A phenylalanine near the start of the target's first helix marks this binding site, with aliphatic side chains and further aromatic rings close by. The target is a tRNA methyltransferase from Bacillaceae, possibly a single domain of it, and the binder is a nanobody. All structures and binding outcomes here come from computation, and none has been measured.

Target sequence: MKLFETIINMKLNRITTSELLSFSRQQGITLSNTEADHIVALLKGKSVNIFEQTERAKLLVQIEKIIGSERAKHIEQLFYSLTGN

Starting nanobody: QVQLQESGGGLVQAGESLRLSCAASGGVNRSYIMGWFRQAPGKEREFVASILELINLTYAMDFVKGRFTISRDNSKNTLYLQMNSLKPEDTAVYYCAAVRLRLRGSEFVSYYYWGQGTQVTVSS

This is the structural model for those sequences.
Amino acid sequence: MKLFETIINMKLNRITTSELLSFSRQQGITLSNTEADHIVALLKGKSVNIFEQTERAKLLVQIEKIIGSERAKHIEQLFYSLTGN
Amino acid sequence: QVQLQESGGGLVQAGESLRLSCAASGGVNRSYIMGWFRQAPGKEREFVASILELINLTYAMDFVKGRFTISRDNSKNTLYLQMNSLKPEDTAVYYCAAVRLRLRGSEFVSYYYWGQGTQVTVSS
Repeated sequence: MKLFETIINMKLNRITTSELLSFSRQQGITLSNTEADHIVALLKGKSVNIFEQTERAKLLVQIEKIIGSERAKHIEQLFYSLTGN
Repeated sequence: QVQLQESGGGLVQAGESLRLSCAASGGVNRSYIMGWFRQAPGKEREFVASILELINLTYAMDFVKGRFTISRDNSKNTLYLQMNSLKPEDTAVYYCAAVRLRLRGSEFVSYYYWGQGTQVTVSS
């Protein structure tokens, strides 16, 4: 059963700019309003499955083009920390 | 071993409130997704609400939105479900769940751990 993965993907599919700004601030990642708007456009309504490797890699490349490699790497590290060990 | 112990259920009147608690032990940490499910007599277990503490992400189903609030106290390793404006249709056994995500090769696998459940009965 993939219920929690589905719930996370559904949250991302409905994400707003204000929610993304709030989440990024909580994680120590500073985004401008314009950067957040662009990232939301990659997620909202796109039904991205971030748990699928190819979709995740494509998304991270697109995010890197918006915010640069350093902040994109921090986002990638956050995602892998979700897996716990 | 992961162990989850629910408490706080009981018999209440419609419109009243209850707060459910779930004490977690056995290595449950902030990277686990924790949530509440419920099962009414003769029905399948259904998802209610979840929280991923690591990134402060919460989600609740529309049928409880605005009435139920999920939260977690990391100092006590305890998950809460505040249930307001209870209705007879909320009558069910409520289960705490913890989910461990593991990356196996290129795919994620979810492992579920369940509590024993706590009965909530809402009379009209």

Numbering runs sequentially along each chain and follows no antibody scheme. The phenylalanine is target Phe4, initially surrounded by binder Ile33, Ser50, Val99 and Tyr112. Binder framework residues Phe37 and Phe47 cover target Leu3, while CDR3 reaches toward target Phe51 and Phe79. Each step edits the working design, the best one so far, and only an improvement replaces it.

## Step 1: Ser50Arg

Ser50, in the binder's CDR2, lies against target Phe4. Owing to Ser50Arg, the complex is predicted to weaken. No reliable bound structure emerges, but a long, charged side chain probably fits poorly in this tight, nonpolar spot.

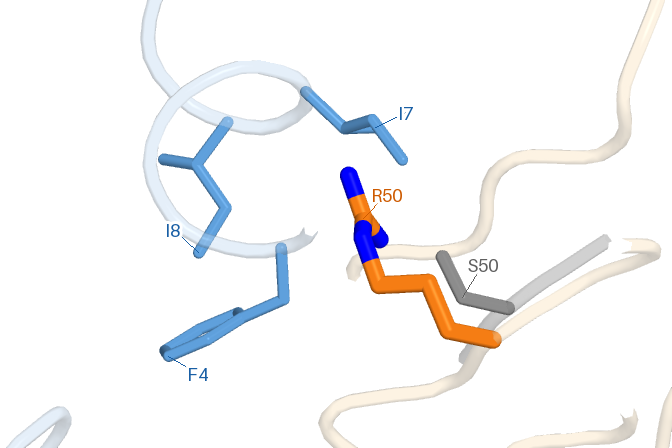
Ser50Arg near target Phe4, Ile7 and Ile8, with the old side chain gray, the new one orange and target residues blue. Throughout, dashed lines are the polar contacts of just the one model drawn; the text follows the consensus of the predictions, so the two can differ.

## Step 2: Gly35Asp/Leu103Ile

Binder Gly35 grazes target Phe4, and Leu103 grazes target Tyr80. The prediction for Gly35Asp/Leu103Ile is much weaker binding, with no dependable placement of the binder. Burying a carboxylate beside Phe4 is a plausible cause, although the two edits cannot be separated.

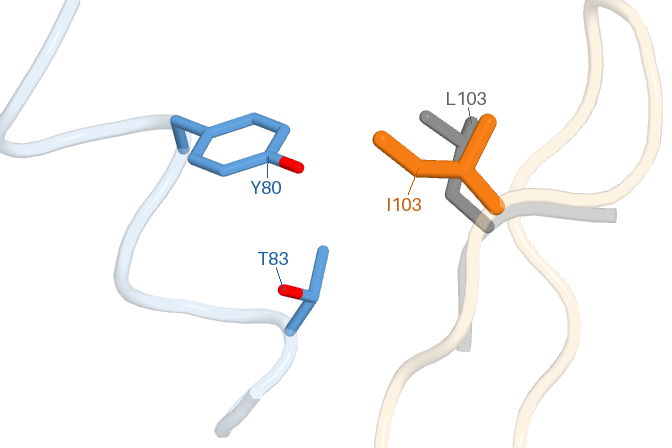
Leu103Ile near target Tyr80 and Thr83.

## Step 3: Ile33Trp

Ile33, in CDR1, rests on target Phe4. My read on Ile33Trp is probably no real difference in predicted affinity. Tryptophan keeps that contact. Binder Ser106 and Phe108 gain contacts with target Gln53 and Arg56 respectively, while Leu54 leaves target Ser81. Extra bulk seems to be tolerated without reward.

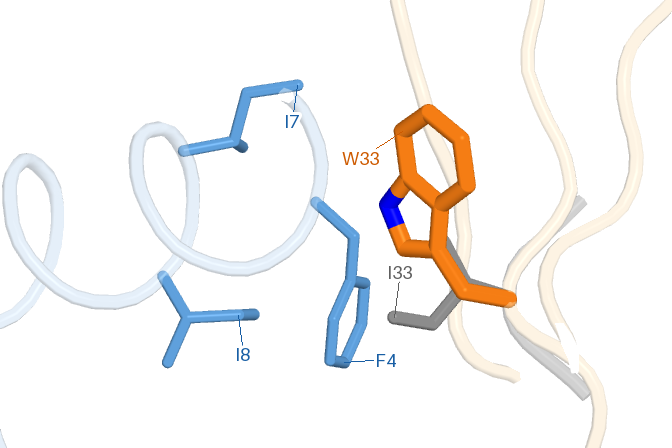
Ile33Trp near target Phe4, Ile7 and Ile8.

## Step 4: Ile33Pro

The same isoleucine beside target Phe4 now becomes proline. Against the working design, Ile33Pro is predicted to make a better binder, and it is carried forward.

Proline still meets Phe4. Binder Leu52 moves from target Leu82 to Ile8, Leu101 reaches target Thr83, and the Leu103 backbone hydrogen-bonds to target Asn85, though CDR2 loses contacts with target Leu78 and Ser81. Proline restricts the backbone, so it may help by setting the loop's shape.

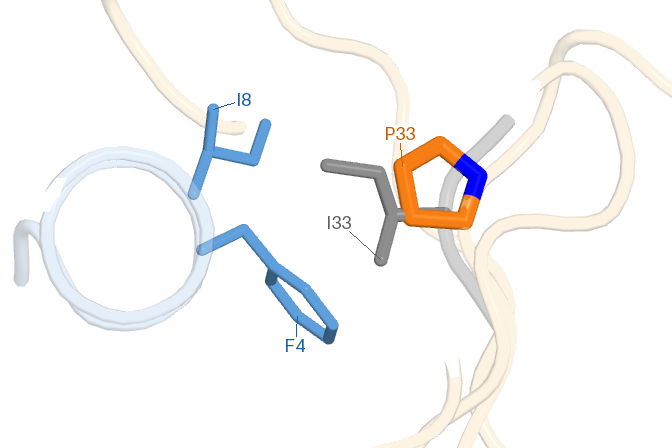
Ile33Pro near target Phe4 and Ile8.

## Step 5: Leu101Thr

Leu101, in CDR3, touches target Thr83. With Leu101Thr, the modelled complex weakens. Threonine keeps that contact and binder Phe108 gains target Arg56, but the backbone bond from Leu103 to target Asn85 disappears. A shorter, more polar side chain probably fills this space less well.

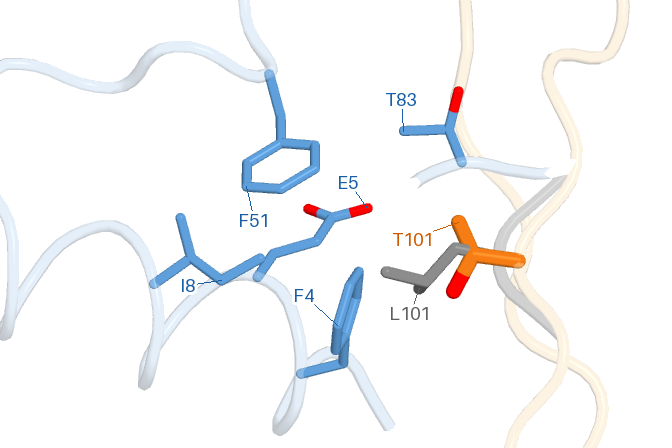
Leu101Thr near target Phe4, Glu5, Ile8, Phe51 and Thr83.

## Step 6: Ser106Thr

Binder Ser106 only brushes target Phe51 and Gln53. Ser106Thr leaves predicted binding about as it is. Threonine brushes the same residues, so the added methyl group apparently finds little to do.

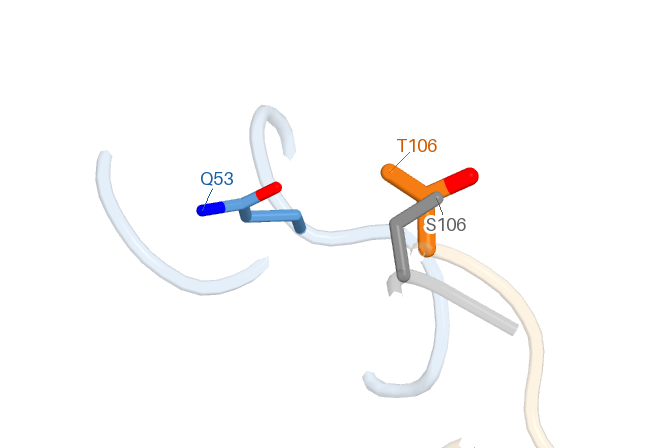
Ser106Thr near target Gln53.

## Step 7: Tyr112Asp

Tyr112, in CDR3, covers target Met1 and Phe4. I read Tyr112Asp as a probable loss in predicted affinity. Aspartate only skims target Leu3, and the binder shifts. Its CDR2 backbone gains hydrogen bonds to target Gln26 and Gln27, but Phe47, Ser50 and Leu52 lose contacts along the target's first helix. The ring probably helps seat the binder there.

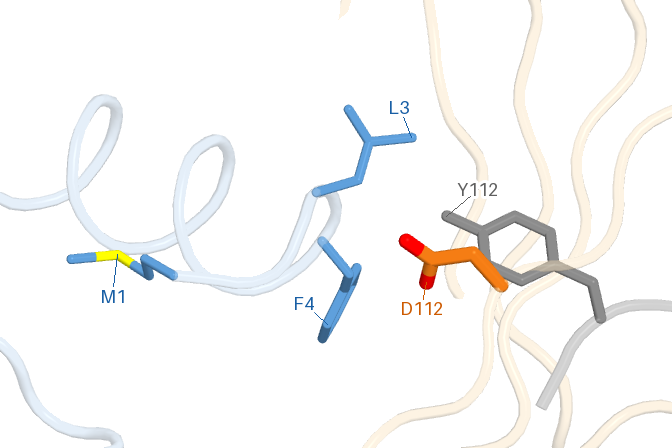
Tyr112Asp near target Met1, Leu3 and Phe4.

## Step 8: Val99Leu

Binder Val99 also sits against target Phe4. Compared with the working design, Val99Leu is predicted to give a poorer binder. Leucine keeps the contact, and CDR3 gains others with target Glu5, Gln53 and Tyr80. However, binder Leu54 leaves target Leu82, and the bond to target Asn85 is lost. The longer side chain may push neighbouring loops out of position.

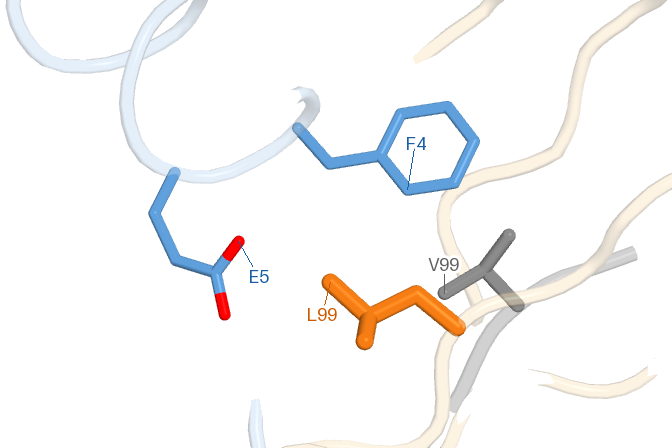
Val99Leu near target Phe4 and Glu5.

## Step 9: Tyr112Val

The tyrosine over target Met1 and Phe4 now becomes valine. Owing to Tyr112Val, the computed complex weakens. Valine touches target Leu3 instead. Hydrogen bonds form to target Arg14 and Gln27, but binder Phe47, Leu52 and Leu54 lose nonpolar contacts. Since a charged and a nonpolar replacement both cost something, the ring's size and reach probably matter.

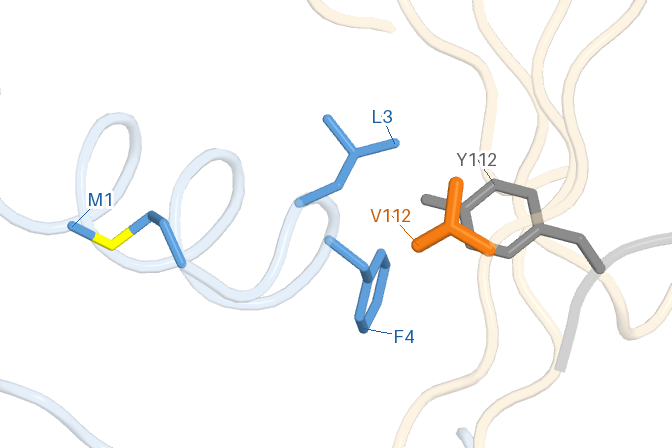
Tyr112Val near target Met1, Leu3 and Phe4.

## Step 10: Val99Leu/Leu101Tyr

Binder Val99 contacts target Phe4, and Leu101 contacts target Thr83. Together, Val99Leu/Leu101Tyr greatly weaken predicted binding, and the binder cannot be placed with confidence. Val99Leu alone cost less, suggesting that the tyrosine adds to the crowding, at least in this combination.

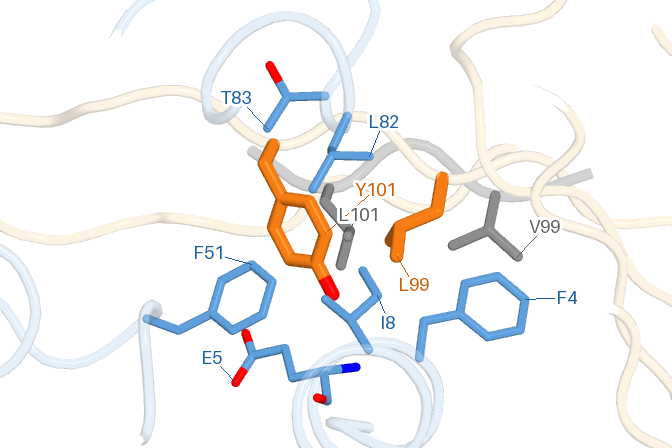
Val99Leu/Leu101Tyr near target Phe4, Glu5, Ile8, Phe51, Leu82 and Thr83.

## Step 11: Phe108Tyr/Ser110Glu

Binder Phe108 nestles against target Phe51, Phe79 and Thr83, while Ser110 hardly reaches target Met1. My read on Phe108Tyr/Ser110Glu is a probable gain in predicted affinity, and both edits join the working design.

Tyr108 keeps the ring's contacts and hydrogen-bonds to target Asn85, which binder Leu103 releases. Its backbone also bonds to target Lys2. Glu110 lies along target Met1 through Phe4 and hydrogen-bonds to the backbone of Leu3, Phe4 and Glu5. The first turn of a helix exposes unpaired NH groups, which a carboxylate is well suited to cap. That is an attractive explanation, but neither edit is tested alone.

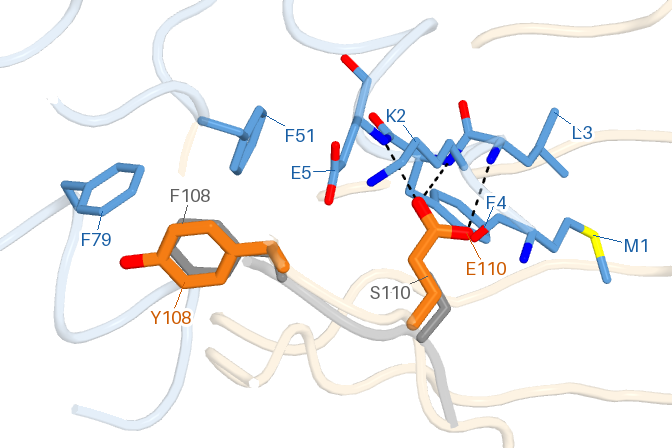
Phe108Tyr/Ser110Glu near target Met1 through Glu5, Phe51 and Phe79.

## Step 12: Tyr32Trp

Tyr32, in CDR1, has no lasting contact with the target. Against the working design, Tyr32Trp is predicted to leave binding essentially unchanged. Tryptophan also stays clear of the target. A salt bridge between binder Glu107 and target Lys2 disappears, apparently at little cost.

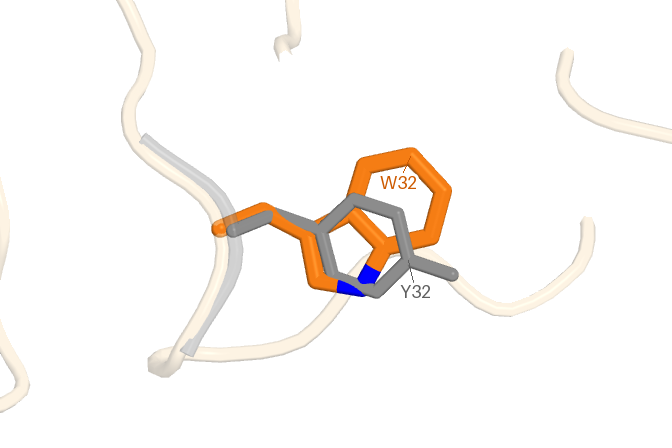
Tyr32Trp, with no target residue close enough to draw.

## Step 13: Ser31Val/Glu110Leu

Binder Ser31 hydrogen-bonds to the backbone of target Ser81, and Glu110 caps the target's first helix. With Ser31Val/Glu110Leu, the complex is predicted to weaken sharply, and no trustworthy bound structure remains. Neither new side chain can form hydrogen bonds. Losing the cap is a likely cause, but Ser31Val may share the blame.

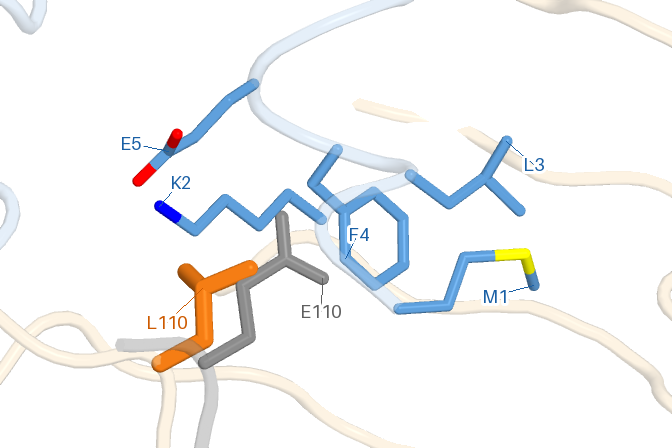
Glu110Leu near target Met1 through Glu5.

## Step 14: Tyr108His

Binder Tyr108 contacts target Phe51, Phe79 and Thr83 and bonds to Asn85 and Lys2. Tyr108His weakens modelled binding. Histidine keeps all of these except the Asn85 bond. Elsewhere, binder Leu101 trades target Glu5 for Leu82, and Tyr112 leaves target Met1. A more polar ring may suit the neighbouring phenylalanines less well.

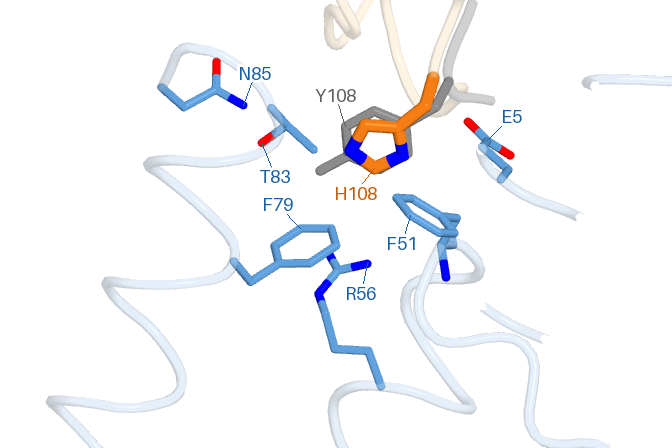
Tyr108His near target Glu5, Phe51, Arg56, Phe79, Thr83 and Asn85.

## Step 15: Arg30Asn

Arg30, in CDR1, makes glancing contact with target Gln27. For Arg30Asn, I read no real change in predicted affinity. Asparagine has no persistent partner, suggesting that this edge position contributes little.

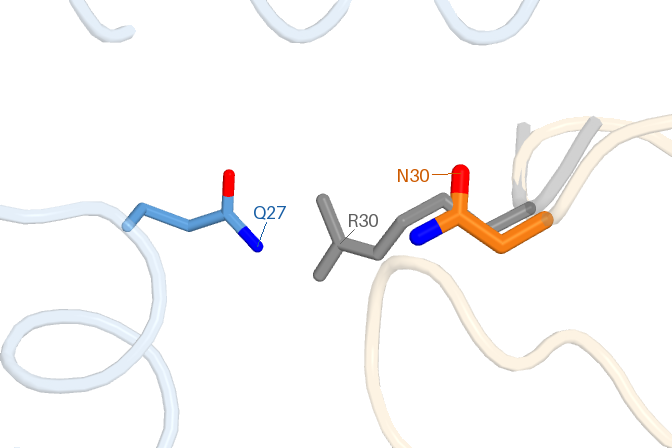
Arg30Asn near target Gln27.

## Step 16: Tyr108Ile

We return to the binder tyrosine that lies against target Phe51, Phe79 and Thr83 and bonds to Asn85 and Lys2. Relative to the working design, Tyr108Ile is predicted to bind about equally well, so tyrosine stays.

Isoleucine touches target Glu5, Phe51 and Thr83 without either hydrogen bond, and binder Leu103 takes over contact with target Phe79. The lost Asn85 bond is therefore unlikely to explain the histidine result by itself. Nonpolar surface seems to matter more here.

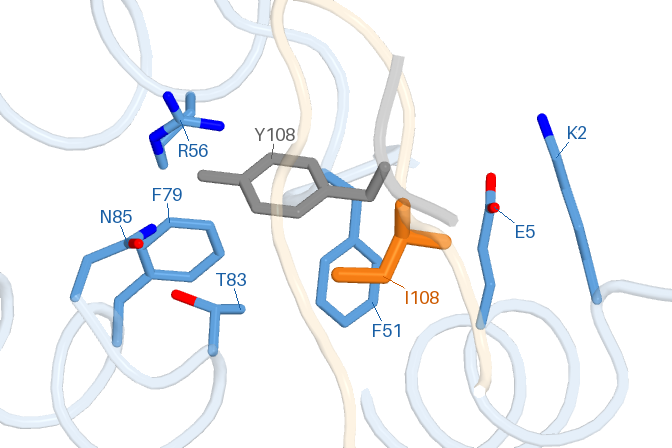
Tyr108Ile near target Lys2, Glu5, Phe51, Arg56, Phe79, Thr83 and Asn85.

## Step 17: Leu52Phe

Leu52, in CDR2, bridges target Ile8 and Leu82. Owing to Leu52Phe, the predicted complex weakens. Phenylalanine touches the same pair, and the salt bridge from binder Glu107 to target Lys2 is lost, but that loss was harmless in step 12. The contacts do not explain this result.

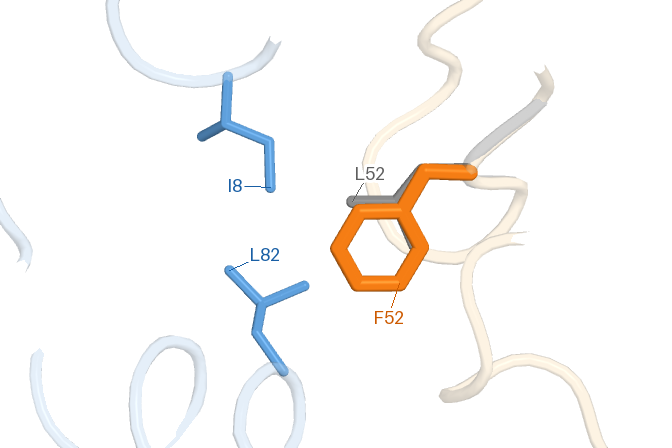
Leu52Phe near target Ile8 and Leu82.

## Step 18: Tyr59Lys

Binder Tyr59 leans on target Ile7 and Met10. Tyr59Lys leaves computed binding much the same. Lysine keeps Ile7 but loses Met10, while binder Arg100 gains a hydrogen bond to the backbone of target Leu82. Lysine's aliphatic stem may partly stand in for the ring.

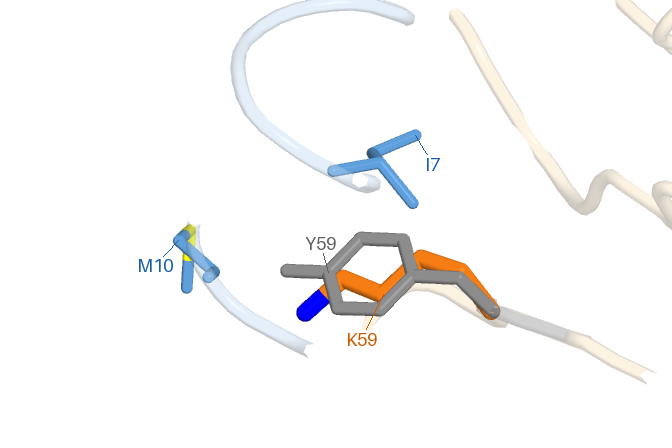
Tyr59Lys near target Ile7 and Met10.

## Step 19: Leu103Tyr

In the working design, Leu103 of CDR3 has no consistent target partner. My read on Leu103Tyr is a probable gain in predicted affinity, and the edit is kept.

Tyrosine lies against target Phe79 and Thr83 and hydrogen-bonds to target Arg56 and the backbone of Phe51. Binder Leu101 moves from target Glu5 and Phe51 to Phe4 and Leu82, Ile55 regains target Leu78, and Leu52 releases target Ile8. The gain probably comes from a ring that covers nonpolar surface while its hydroxyl reaches polar partners.

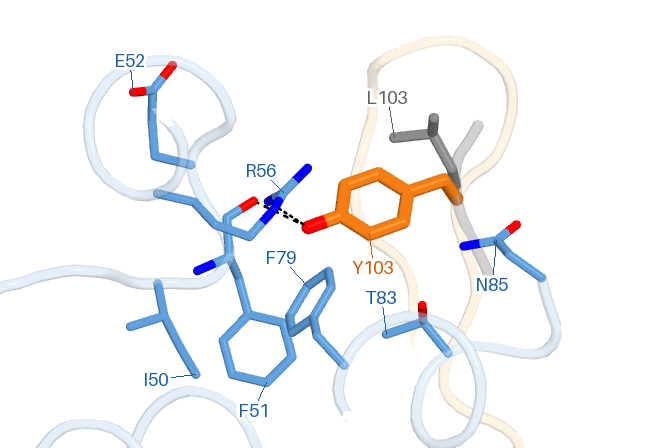
Leu103Tyr near target Ile50, Phe51, Glu52, Arg56, Phe79, Thr83 and Asn85.

## What the target asks of a binder

The best design overall carries Ile33Pro/Leu103Tyr/Phe108Tyr/Ser110Glu. It is predicted to bind far better than the starting nanobody, with a confidently modelled interface.

Final nanobody: QVQLQESGGGLVQAGESLRLSCAASGGVNRSYPMGWFRQAPGKEREFVASILELINLTYAMDFVKGRFTISRDNSKNTLYLQMNSLKPEDTAVYYCAAVRLRYRGSEYVEYYYWGQGTQVTVSS

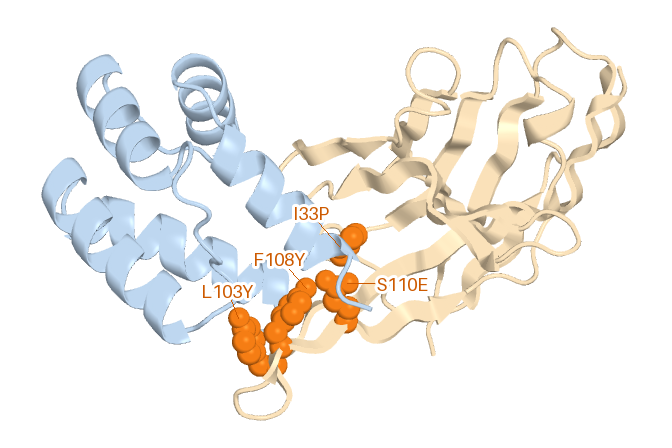
The final complex, with the target pale blue, the binder pale orange and side chains that differ from the start as orange spheres.

The predictions favor a close, largely nonpolar fit around target Phe4, made by binder Pro33, Ser50, Val99 and Leu101. Binder Phe37 and Phe47 cover target Leu3, while Leu52, Leu54 and Ile55 line the target's surface around Leu78 and Leu82. At the tip of the target's first helix, the favored design has a large ring at binder position 112 and a capping glutamate at 110, although the glutamate's own share is unresolved.

Near target Phe51 and Phe79, the predictions favor tyrosine at binder position 103 and a substantial hydrophobic side chain at 108, where tyrosine and isoleucine both serve. Binder positions 30, 32, 59 and 106 tolerate the substitutions tried. The changes to avoid, by these predictions, are charged side chains beside target Phe4, extra bulk at binder positions 52 and 99, smaller side chains at 101 and 112, and histidine at 108.